The target is primosomal replication protein N from Pseudomonadota.

Target sequence: MNCITLSGKLVERKALRYTPAGVAVSEGWLQHSSSQIESGVERLVEVEIAVVALGENARWLQAAPLGGAVKLTGFLAAKSRNSKAPVLHVNTLEFLEGNENGSILQEEG

Starting minibinder sequence: SEYVFTEEDVAELEAIIAGLKEVLANPYDPAAGKRFLELMPRLAALMKKYQNAPSVSEEAKRLMDRAVDLNNKIHMAYANAEYSSQ

Folding the sequences together gives this model.
């Protein structure tokens, strides 16, 4: 099973682009920060991971304010055949800011 | 209940799989792109229902694994190889 759920801040994104098939693509970077207990010791965990979204998720990612909090689900894949750098391919996206009294519902969440 | 993932859901999943196979066969055709955009929300809805089902048949499990595999291959085709020529 390759299913990842990760929340963080969208700190960077590239301009929206399109495949030859007309499918929108948005690439960006998600910065995650949390406090974790590891072997009984509290540690600040920080990681940045490349993200890529397609179609409506690409449009939502493009609309997200930089520094805004989002929650993503998707799968991990290598950036390329010759790279070990992971990319999170977005299946679902949820904005964590912009709804003061409830959750933001995303398409097919 | 005995199960939540219905015969109708299995039929929908089979239809999605057939469409995803067609997309993956020629992913850069504009018709394939349009088709994939239509299939994305349908698959996402079934994935959510599948995840929340208390139990699923072996057939439903195999079909979902197949749909997820096809979806992920299409994602990688769109994200990786097709943009290297920019």
């Amino acid at each position: 099973m390759n299913c990842i759920t990760l929340s963080g801040k969208l700190v960077e994104r590239k301009a929206l682009r399109y495949t030859p098939a007309g499918v929108a693509v948005s690439e960006g970077w998600l910065q995650h920060s949390s406090s974790q207990i590891e072997s009984g010791v509290e540690r600040l965990v920080e990681v940045e991971i490349a993200v890529v979204a397609l179609g409506e998720n690409a449009r939502w990612l493009q609309a997200a304010p930089l520094g805004g909090a989002v929650k993503l689900t998707g799968f991990l894949a290598a950036k390329s055949r010759n790279s070990k750098a992971p990319v999170l391919h977005v299946n679902t996206l949820e904005f964590l800011e912009g709804n003061e009294n409830g959750s933001i519902l995303q398409e097919e969440g | 209940s005995e199960y939540v993932f219905t015969e109708e859901d299995v039929a929908e999943l089979e239809a999605i799989i057939a469409g995803l196979k067609e997309v993956l066969a020629n992913p850069y055709d504009p018709a394939a792109g349009k088709r994939f955009l239509e299939l994305m929300p349908r698959l996402a809805a079934l994935m959510k229902k599948y995840q929340n089902a208390p139990s699923v048949s072996e057939e439903a499990k195999r079909l979902m694994d197949r749909a997820v595999d096809l979806n992920n291959k299409i994602h990688m085709a769109y994200a990786n190889a097709e943009y290297s020529s920019q």

All structures and outcomes here are computed predictions, judged at the binding interface, and none is measured.

What happens when the binder changes from D to N at position 29, in a loop?

The prediction is essentially unchanged, so the starting design remains the current lead. Either side chain only grazes target A21, which suggests that the negative charge matters little here.

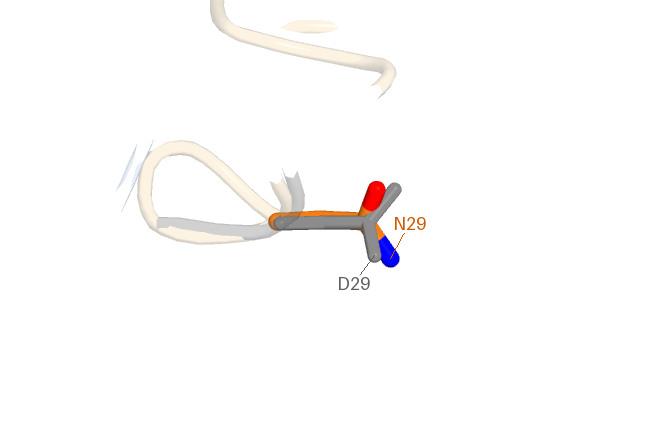
D to N at position 29, with the old side chain gray and the new one orange; target residues, otherwise blue, are too distant to appear. The close-ups each come from a single predicted structure, whose polar contacts are dashed; some don't hold up in repeat predictions, and the text doesn't count them.

How does M to I at position 76, in helix 3, affect the design?

Predicted affinity rises, and this mutant becomes the current lead. Both residues rest against target F75 and A77. With the partners unchanged, the gain may come from a stiffer, branched side chain fitting the same hydrophobic patch more snugly.

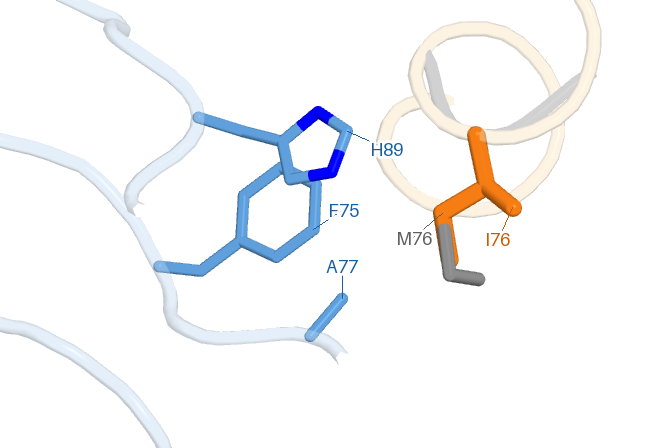
M to I at position 76, beside target F75, A77 and H89.

What follows from A to V at position 79, also in helix 3?

The replacement is expected to hurt and is dropped. Binder A79 sits against target V52 and makes a backbone hydrogen bond to target R17. Valine keeps V52 and adds target H89 but loses that bond, perhaps because its bulk displaces the backbone.

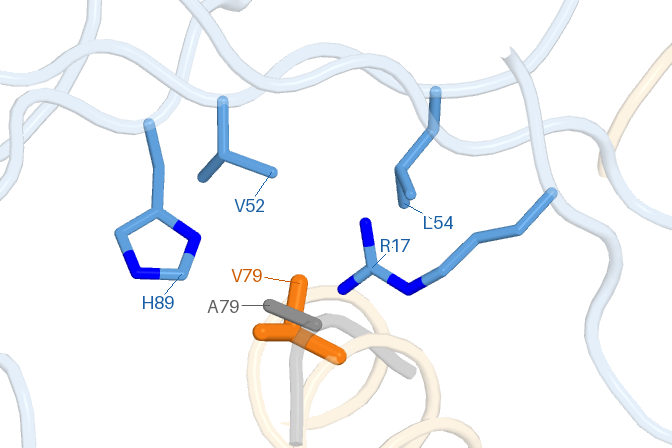
A to V at position 79, with target R17, V52, L54 and H89.

How does M to L at position 40, in helix 2, fare?

It comes out far behind in the prediction, so methionine stays. Binder M40 lies against target L54, whereas leucine finds no stable partner. Binder F36 gains target L54 and binder H75 gains target H89, but binder I76 loses target F75. Similar hydrophobicity apparently does not make two shapes interchangeable.

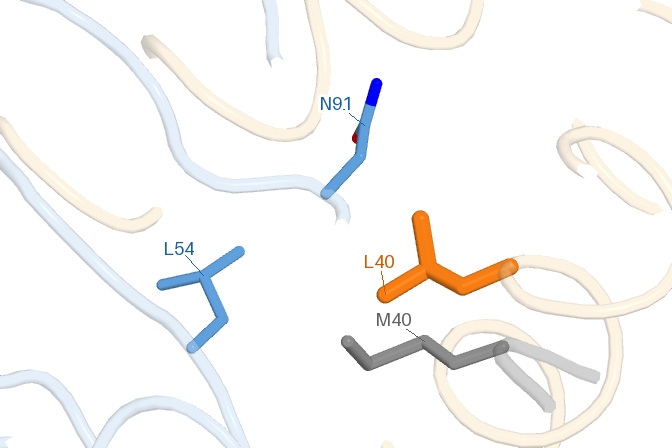
M to L at position 40, near target L54 and N91.

What about F to M at position 36, in helix 2, together with I to G at position 76?

The modelled interaction gets weaker, and neither replacement is kept. Position 36 loses its faint contact with target L54. Glycine gives up target F75 and A77 and only brushes H89, although binder Y28 gains a hydrogen bond between its backbone and that of target A21. Uncovering the hydrophobic patch is a plausible cause, but the two replacements cannot be separated.

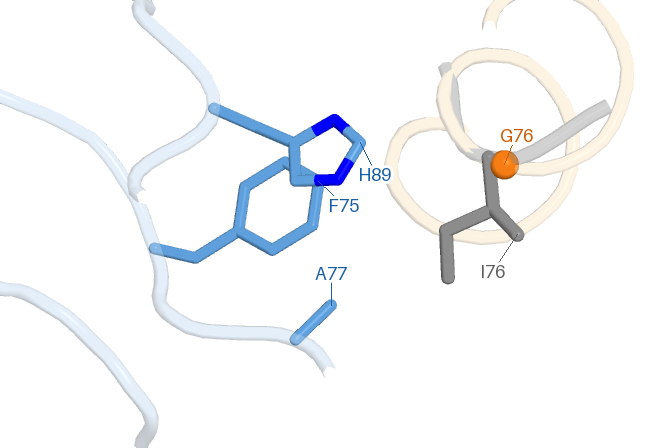
I to G at position 76, with target F75, A77 and H89.

Within helix 3, what comes of pairing Y to I at position 78 with E to M at position 82?

Predicted affinity falls, leaving the current lead in place. Binder Y78 spans target T19, A21, V23 and L54, while isoleucine reaches only the last two. M82 meets target R17 and T19, where glutamate had no lasting contact. However, the binder shifts: its Y28 leaves target P20, and its A79 loses target R17 and V52. The broad aromatic ring may help seat the binder, though either replacement could be responsible.

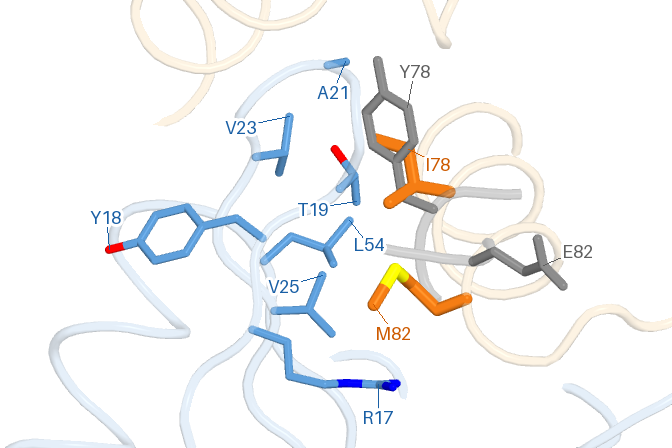
Y to I at position 78 and E to M at position 82, with target R17, T19, A21, V23 and L54.

What does A to I at position 44, in helix 2, do?

The modelled interface improves, and I44 is carried forward. Alanine had no consistent partner, while the longer isoleucine reaches target N91. Binder M40 loosens against target L54, but the added contact seems to outweigh this. Even a polar residue such as asparagine offers surface to pack against.

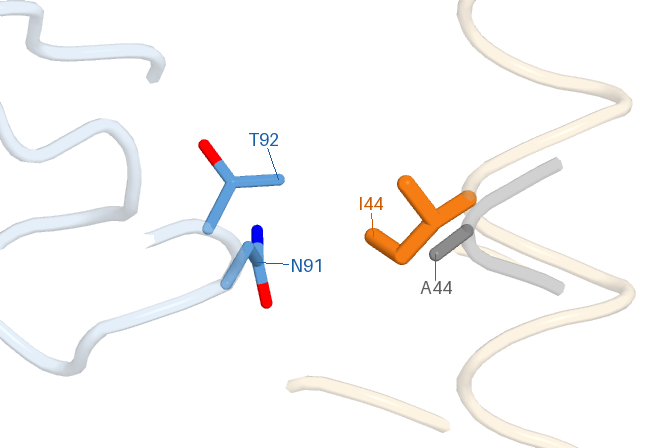
A to I at position 44, near target N91 and T92.

How does the design respond to H to G at position 75, in helix 3?

Predicted affinity falls sharply, and histidine is retained. Its ring lies against target L54 and F75, whereas glycine merely skims L54 and H89. Binder I76 also loses target F75, and binder A79 loses target V52. New contacts from binder Y50 and Q51 to target M1 and C3 do not compensate. The ring probably supports its neighbours' packing, and glycine may also loosen the helix.

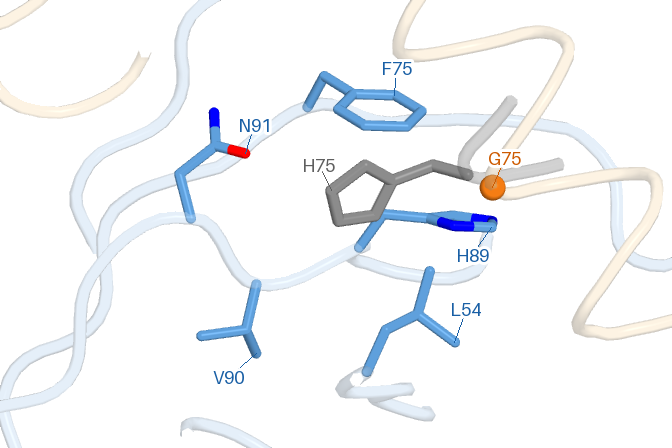
H to G at position 75, with target L54, F75 and H89.

Where does M to T at position 47, in helix 2, combined with A to R at position 79, leave the design?

This mutant comes out behind in the prediction and is set aside. Threonine loses a light touch on target N91. Arginine reaches target V52, K79, V87 and H89, hydrogen bonding to H89 and the backbone of A78 and K79. Binder Y28 and H75 gain contacts too, yet the bond to target R17 disappears, as it did with valine. That loss may matter, although T47 could share the blame.

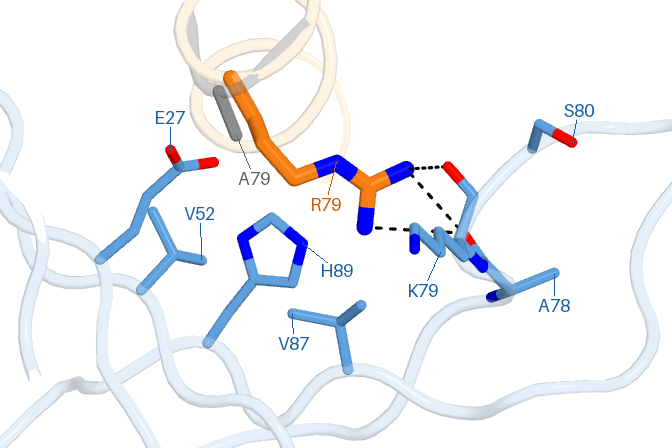
A to R at position 79, among target V52, A78, K79, V87 and H89.

What is the effect of N to L at position 72 plus Y to D at position 83, both in helix 3?

The modelled interface deteriorates greatly, so both are discarded. Leucine contacts target F75 as asparagine did, but binder I76 loses its hold on that ring. Binder Y83 only grazed target Y18 and T19, and aspartate grazes Y18 alone. Disturbed packing around F75 is a possible cause, but this pair cannot show which replacement does the damage.

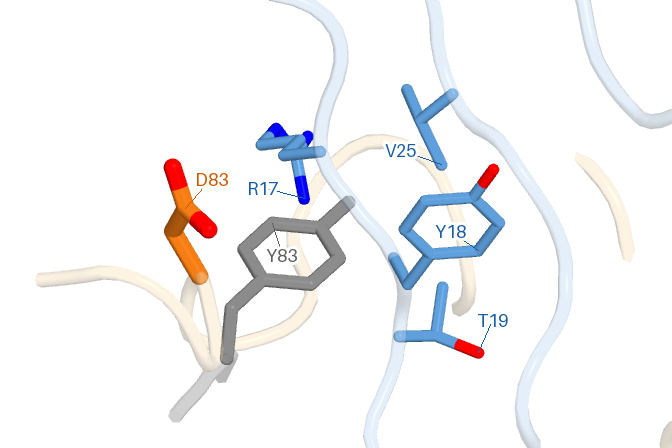
Y to D at position 83, near target R17, Y18 and T19.

And N to L at position 72 on its own?

This is expected to hurt badly, and N72 stays. Asparagine sits against target F75, but the leucine mutant cannot be placed reliably on the target, so its contacts offer no explanation. This replacement alone is enough for a large predicted loss.

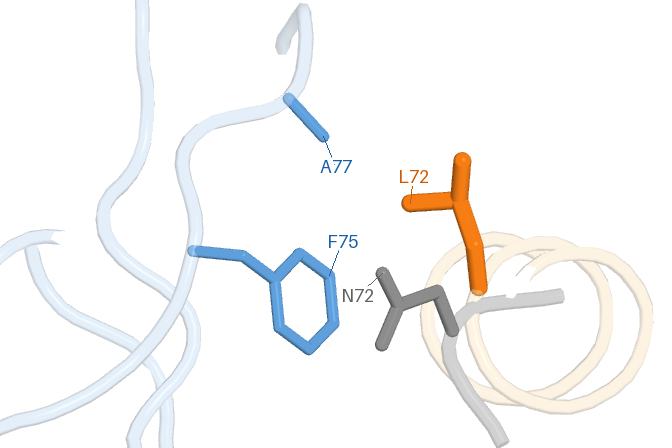
N to L at position 72, with target F75 and A77.

What results from A to Q at position 79 alongside N to Y at position 80, its neighbour in helix 3?

The modelled interaction gets much weaker, and the current lead stands. Glutamine trades target R17 and V52 for hydrogen bonds to target H89 and the backbone of target K79. Tyrosine lies against target S80 and R81, where asparagine only brushed K79. The binder shifts, suggesting that these larger residues gain their contacts at the expense of the overall fit.

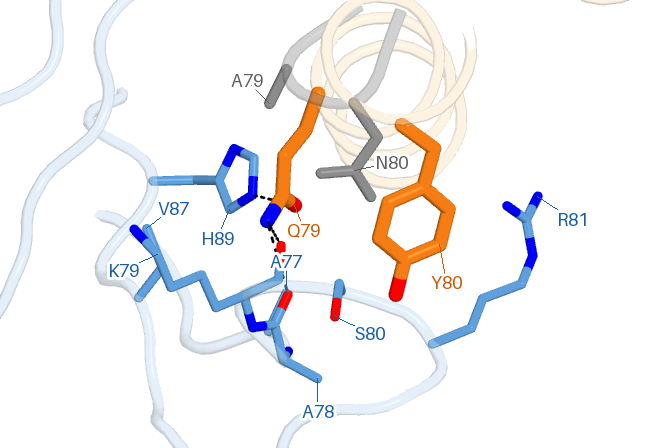
A to Q at position 79 and N to Y at position 80, with target K79, S80, R81 and H89.

How does N to K at position 80 compare with the current lead?

It falls far behind in the prediction and is not kept. Asparagine has a marginal contact with target K79, and lysine has no steady one. So small a change in contacts does not explain so large a loss.

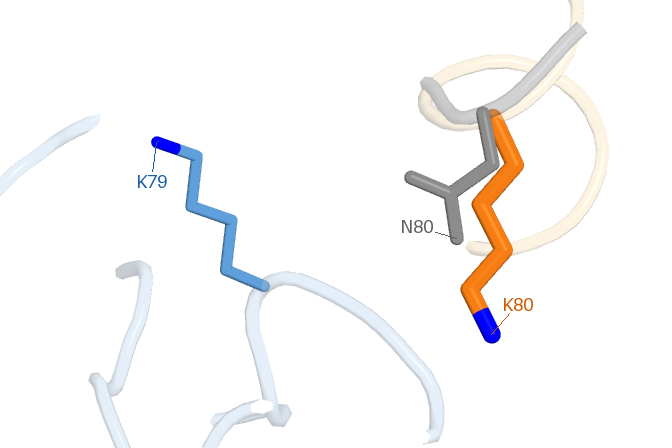
N to K at position 80, near target K79.

In helix 2, what happens with M to F at position 40 and K to Q at position 48?

The pair is expected to help and joins the current lead. M40 by now only skims target L54 and N57, while phenylalanine settles against target N91, the partner of binder I44. Neither residue at position 48 makes a lasting target contact. The ring's packing is therefore the likelier cause, although it is not tested alone.

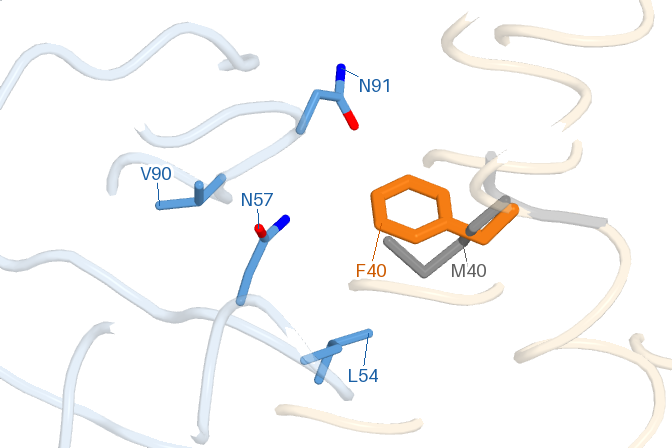
M to F at position 40, with target L54, N57 and N91.

What does N to R at position 80 do when joined by E to D at position 82?

Predicted affinity holds about level, and neither is adopted. Arginine exchanges a faint contact with target K79 for packing against target S80. Aspartate grazes target R17 as well as Y18, which glutamate already brushed. Since arginine is tolerated here, positive charge alone seems unlikely to explain the lysine result.

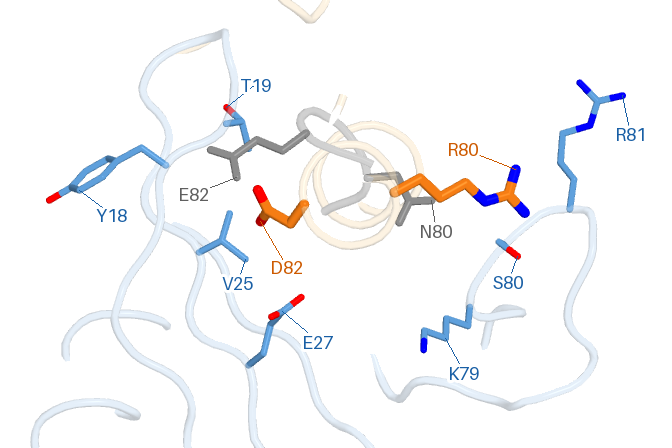
N to R at position 80 and E to D at position 82, with target Y18, K79 and S80.

What about E to D at position 82 by itself?

The modelled interaction stays much the same, so E82 remains. Shortening the acidic side chain removes only a glancing contact with target Y18, which appears to contribute little.

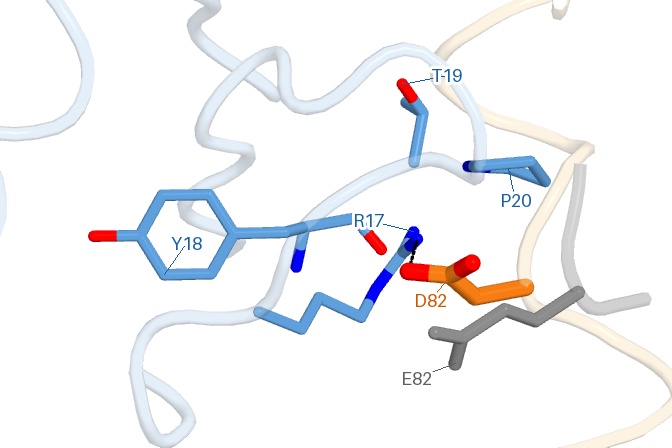
E to D at position 82, near target R17, Y18, T19 and P20.

The best design overall carries M to F at position 40, A to I at position 44, K to Q at position 48 and M to I at position 76. It comes out far ahead of the start in the prediction, with a confidently modelled interface.

Final sequence: SEYVFTEEDVAELEAIIAGLKEVLANPYDPAAGKRFLELFPRLIALMQKYQNAPSVSEEAKRLMDRAVDLNNKIHIAYANAEYSSQ

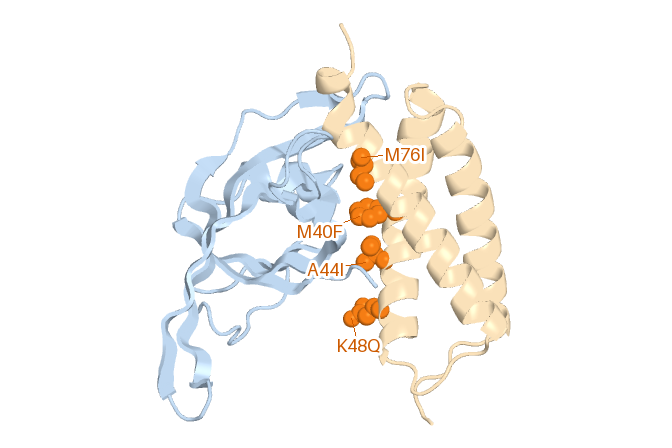
The final complex, with the target pale blue, the binder pale orange and the side chains that differ from the start as orange spheres.

The predictions favor a binder whose helix 3 covers the target's strand residues closely. Binder N72, H75 and a branched, hydrophobic I76 gather around target F75, while the broad ring of binder Y78 spans target T19, A21, V23 and L54. Position 79 does best as a small alanine, touching target V52 and keeping its backbone hydrogen bond to target R17.

From helix 2, the predictions favor hydrophobic side chains with enough reach: F36 on target L54, L37 on target V23, and F40 and I44 on target N91, which also hydrogen bonds to binder N71. In the binder's loop, Y28 rests on target P20 and pairs its backbone with that of target A21.

The changes to avoid, as modelled, are glycine at 75, leucine at 40 or 72, lysine at 80 and larger residues at 79. Shrinking 76 or 78 also looks unfavorable, though each is tested only in a pair. Extra contacts are not expected to help when they unseat the existing packing of helix 3.